# Side-chain swaps in a minibinder against an Acetobacteraceae phosphotransferase

The target was a phosphotransferase from Acetobacteraceae, possibly a single domain of it.

Target sequence: MLDRAGILSLIPHGGASCLLDRVEAWSPGMVRCTTLAHLDPGNVLRRAGRLGTICGVEMGLQAAALHGAMCGGKAPSRPGYLASLRAVQFATGRLDDPGHGMLTVTAILEHGDERALAYGFDVQSATGASLVSGRAIVVLQAGS

Starting binder: RKPPKINFTKEEHKVHASFLDLIQEEFIKKNNEGEVFIIPVLEKLIKKWKGKIKDKQLEKVIISLFYIHFYEEEN

All structures and binding outcomes described here were predicted by computer, and none was measured in an experiment.

## Round 1: H13N

The starting binder served as the first reference. Its H13, in helix 1, rested against target S17 and V44 and was swapped for asparagine. Predicted binding stayed about the same, and the swap was not kept. N13 reached only V44, and binder P3 left target P12, so the lost contacts appeared dispensable.

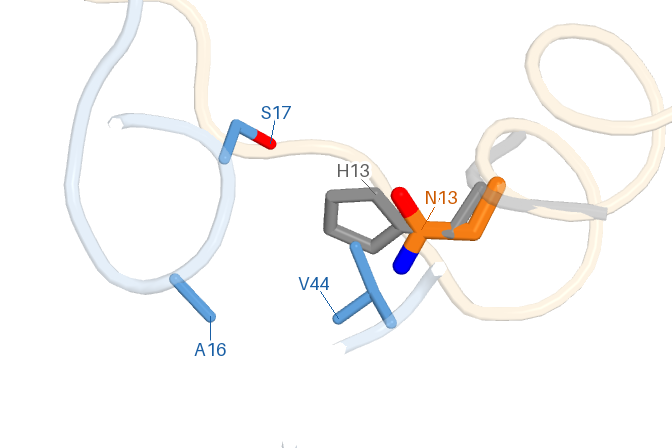
Binder H13N beside target A16, S17 and V44, with the old side chain gray, the new one orange and target residues blue. Dashes in these pictures mark polar contacts in a single prediction; the text goes by what most predictions agree on, which may be fewer bonds.

## Round 2: F66V

Binder F66, in helix 3, lay against target Y81 and shared a backbone hydrogen bond with target L82. The valine variant was predicted to bind about as tightly as the reference, which stayed in place. V66 lost Y81 but held the backbone bond, suggesting that the ring added little.

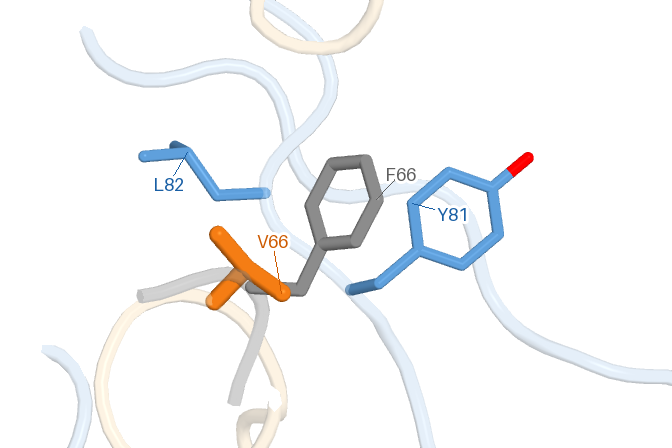
Binder F66V with target Y81 and L82.

## Round 3: G34Y+E35F

Binder loop residue G34 only grazed target L85, R86 and A87, while E35, in the binder's strand, hydrogen-bonded to target S84 and lay along S84 and R86. With both made aromatic, the design was predicted to bind more weakly and was set aside.

Y34 gained no firm contact. F35 still met R86 but lost S84, and binder I68 slipped off target L82. A phenyl ring cannot replace glutamate's hydrogen bond or its charge beside an arginine, which may explain the decline, although losing the flexible glycine could also have contributed.

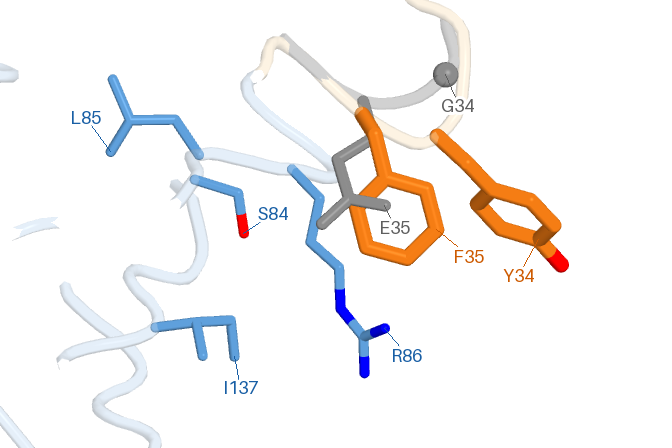
Binder G34Y+E35F with target S84, L85, R86 and I137.

## Round 4: E35M+I38T

Methionine replaced binder E35, the partner of target S84 and R86. Threonine replaced binder I38, in helix 2, which nestled against target L82, A83 and L85 and made a backbone hydrogen bond with A83. This variant was predicted to bind far more weakly, so the reference stood.

T38 had no lasting contact with the target, and M35 made only a backbone bond to L85. Binder F37 took over contacts with L82 and A83, while binder H16 and L20 lost target E58. A smaller, polar residue probably suited the leucine-rich patch poorly and let the binder shift, but neither swap was tested alone.

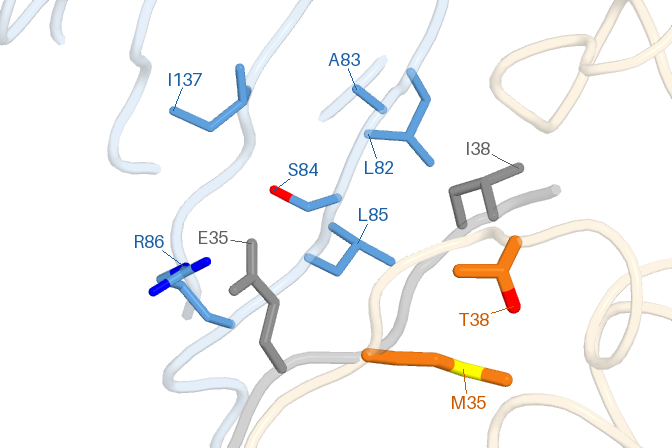
Binder E35M+I38T with target L82 through R86 and I137.

## Round 5: F66L+I68F

Binder F66 leaned on target Y81, and binder loop residue I68 sat among target A65, Y81, L82 and V138. Swapping both left predicted binding essentially unchanged, and neither swap was retained. Both positions lost Y81 but preserved their backbone bonds, to target L82 and G80 respectively. F68 added packing against target A64 and G80, so gains and losses may have balanced.

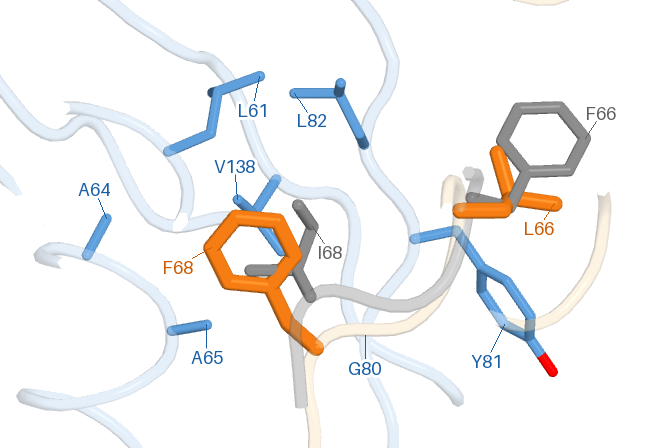
Binder F66L+I68F with target A64, A65, G80, Y81, L82 and V138.

## Round 6: K2H

K2, in the binder's N-terminal loop, just brushed target S9. Histidine made no appreciable difference to predicted binding and was not adopted. H2 was equally peripheral, which probably left its chemistry little to act on.

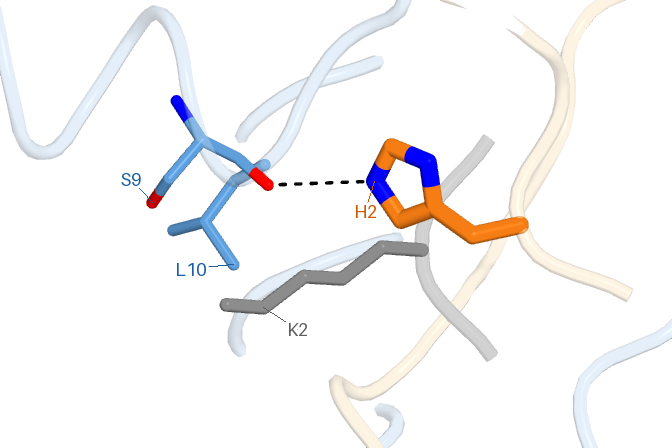
Binder K2H near target S9 and L10.

## Round 7: F8H

Binder loop residue F8 made glancing contact with target S17. With histidine there, the binder was predicted to bind much as before, and the reference was unchanged. H8 hydrogen-bonded to S17, while binder P3 lost target P12. The new bond may merely have replaced bonds to water.

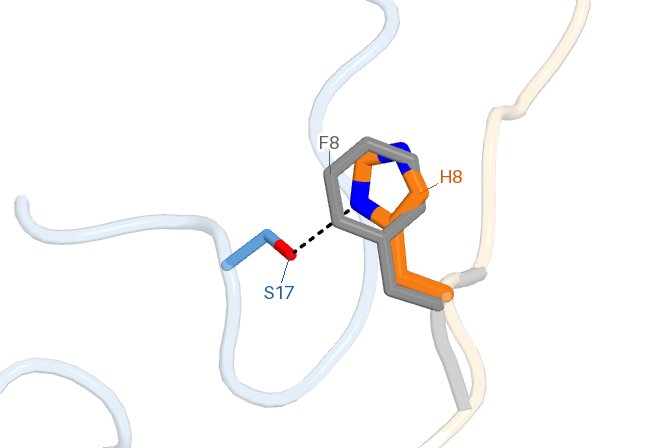
Binder F8H beside target S17.

## Round 8: K14T+F66D

Binder K14, in helix 1, had a backbone hydrogen bond with target R47, and binder F66 touched target Y81. The double swap was predicted to bind about equally well and was not carried forward. T14 scarcely reached R47, and D66 lost Y81 but kept its backbone bond to target L82. Elsewhere, binder H69 gained a hydrogen bond to target S77 as binder H16 lost its own to target E58. Tolerance of even aspartate suggested that position 66 worked mainly through its backbone.

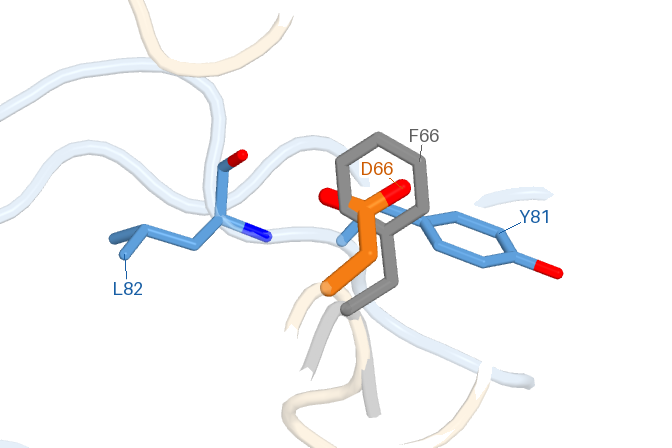
Binder F66D with target Y81 and L82.

## Round 9: S18A

Binder S18, in helix 1, lay just within reach of target R47. Predicted binding held level with alanine, and serine stayed. A18 was similarly marginal, implying that the hydroxyl did little. Binder I68 lost target L82 without evident cost.

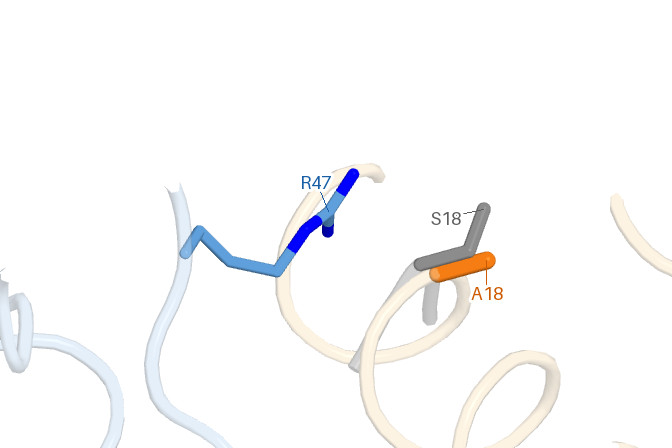
Binder S18A near target R47.

## Round 10: I68V

This swap trimmed a carbon from binder I68, which contacted target A65, Y81, L82 and V138. The variant was predicted to bind about as tightly as the reference and did not replace it. V68 retained only the backbone bond to target G80, so that bond may have mattered more than the side-chain packing.

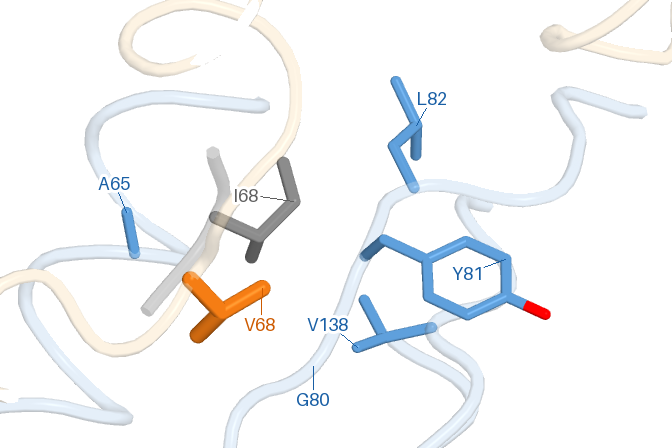
Binder I68V with target A65, G80, Y81, L82 and V138.

## Round 11: S64R

Binder S64, in helix 3, had no persistent partner on the target. The arginine variant was predicted to bind more tightly and became the reference.

R64 lay against target H13 and hydrogen-bonded to target S17. Binder N7 also met target G14, while binder F70 left target G68. Arginine probably spanned a gap that serine could not, offering this target loop both a long surface for packing and a hydrogen-bonding tip.

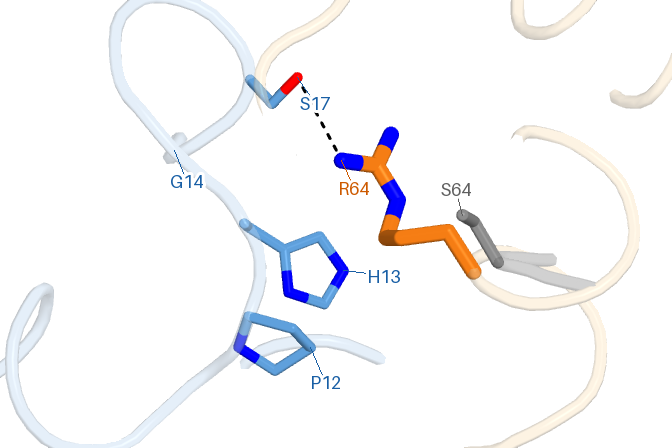
Binder S64R with target P12, H13, G14 and S17.

## Round 12: H69F

H69, in the binder's C-terminal loop, touched only target G68. With phenylalanine in its place, the design was predicted to bind more tightly, and H69F joined S64R in the reference.

F69 settled among target A65, G68, P79, G80, L117, Y119, V138 and L140 and formed a backbone hydrogen bond with G80. Binder Y67 also gained a hydrogen bond to target Q141. The largely nonpolar pocket likely favored a ring that, unlike histidine, could be buried without stripping water from polar atoms.

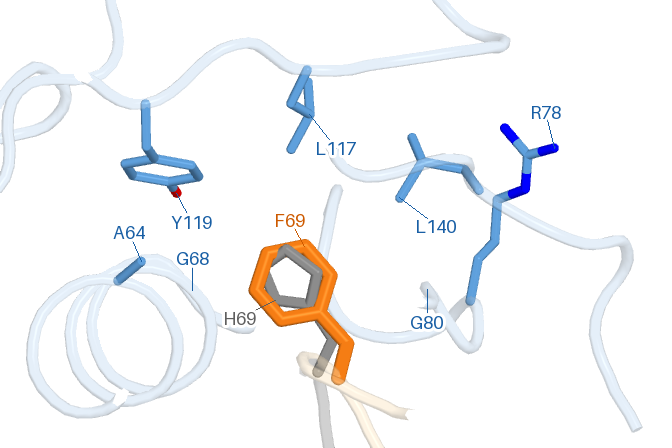
Binder H69F with target G68, G80, L117, Y119 and L140.

## Round 13: F66L

Leucine alone now replaced binder F66, which still adjoined target Y81 and L82. Predicted binding hardly moved, so the reference kept phenylalanine. L66 preserved the Y81 contact and the backbone bond, though binder K5 lost a hydrogen bond to target I11. Side-chain identity again seemed unimportant here.

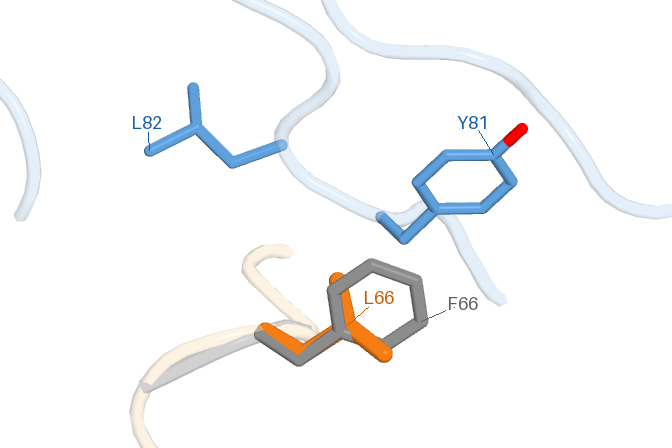
Binder F66L with target Y81 and L82.

## Round 14: F69Y

This swap added a hydroxyl to binder F69, in the pocket lined by target L117, V138 and L140. The tyrosine variant was predicted to bind more weakly and was dropped.

Y69 only skimmed target P12, A65 and G80. Binder F70 moved onto target G68 and L117, and binder Y67 lost target P79 and Q141. The pocket probably lacked room or a polar partner for the hydroxyl, consistent with its preference for phenylalanine over histidine.

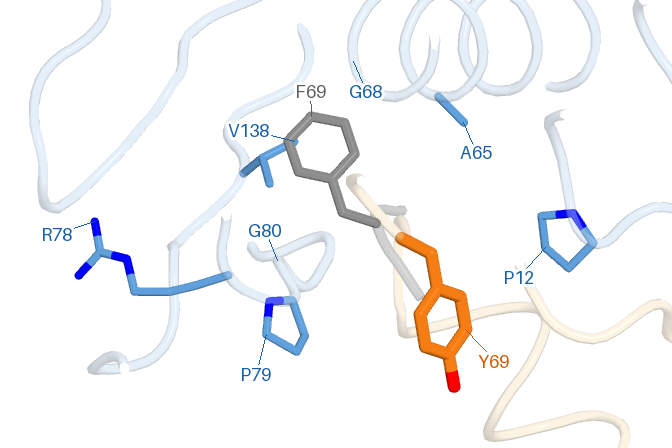
Binder F69Y with target P12, A65, G68, P79, G80 and V138.

## Round 15: S18D

Binder S18, at the fringe of target R47, became aspartate. The design was predicted to bind with similar strength, and the reference stood. D18 formed a salt bridge with R47 and binder A17 gained a backbone bond to it, while binder N7 lost a bond to target G15. Binder D21 already paired with R47, so another acid may have had little to add.

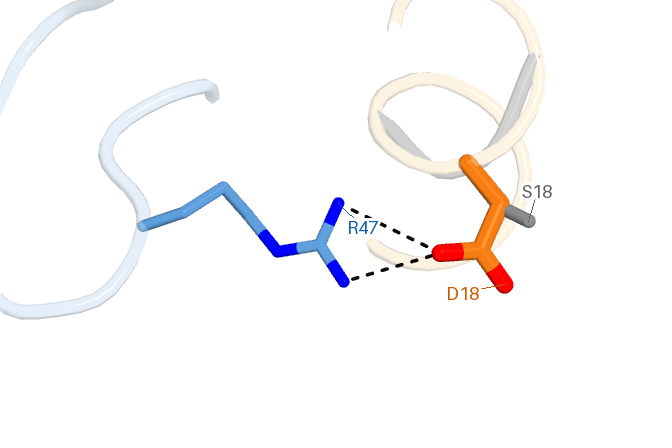
Binder S18D beside target R47.

## Round 16: P4I+I6F

In the binder's N-terminal loop, P4 lightly brushed target P12, while I6 rested on P12 and made backbone hydrogen bonds with target P12 and G14. Together the swaps gave a design predicted to bind more tightly, and both entered the reference.

I4 and F6 had the same partners as their predecessors. Between them, binder K5 gained contact with P12 and a hydrogen bond to the backbone of target H13, whereas binder N7 lost target G14 and G15, and binder F69 lost target Y119. The loop may have seated more favorably, but the contacts gave no clear explanation, and neither swap could be credited alone.

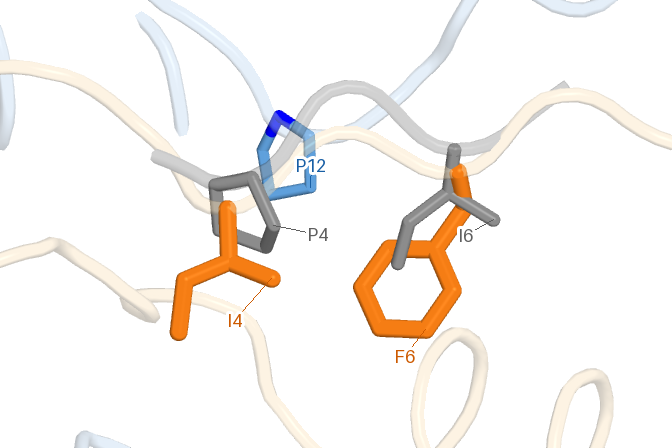
Binder P4I+I6F around target P12.

## Round 17: R64L

Binder R64 lay against target H13 and hydrogen-bonded to target S17. With leucine, the binder was predicted to bind more weakly, so arginine stayed. L64 touched target P12 and H13 but could not bond to S17, and binder I68 lost target V138. Since serine had also done less well, the position seemed to need reach and polarity together.

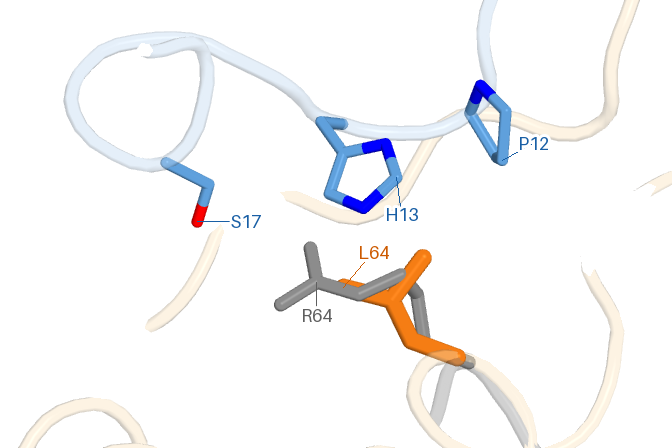
Binder R64L with target P12, H13 and S17.

## The design with P4I+I6F+S64R+H69F

The best design overall was the reference from round 16, which was predicted to bind far more tightly than the starting binder.

Final binder: RKPIKFNFTKEEHKVHASFLDLIQEEFIKKNNEGEVFIIPVLEKLIKKWKGKIKDKQLEKVIIRLFYIFFYEEEN

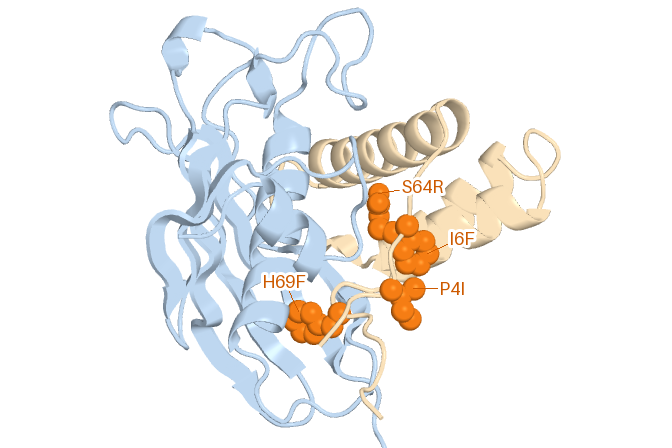
The whole final complex, with the target pale blue, the binder pale orange and the side chains that differ from the start as orange spheres.

## What this target wanted from a binder

The predictions favored phenylalanine at binder position 69, filling the nonpolar pocket around target L117, V138 and L140, and arginine at binder position 64, reaching target H13 and S17. They also favored binder I4 and F6, as a pair, beside target P12.

Along target strand residues 82 to 86, the models supported keeping a hydrophobic binder I38 and an acidic binder E35, which in the final complex formed a salt bridge with target R86. That evidence came only from paired swaps. Binder H16, L20, D21, I23 and F27 also carried the modelled interface, but were never varied.

Binder positions 66 and 68 tolerated every side chain tried while their backbone bonds persisted, and extra polar contacts from positions 8 and 18 brought no predicted gain. The predictions argued against a polar ring at 69, a short or purely nonpolar side chain at 64, and the combinations G34Y+E35F and, above all, E35M+I38T.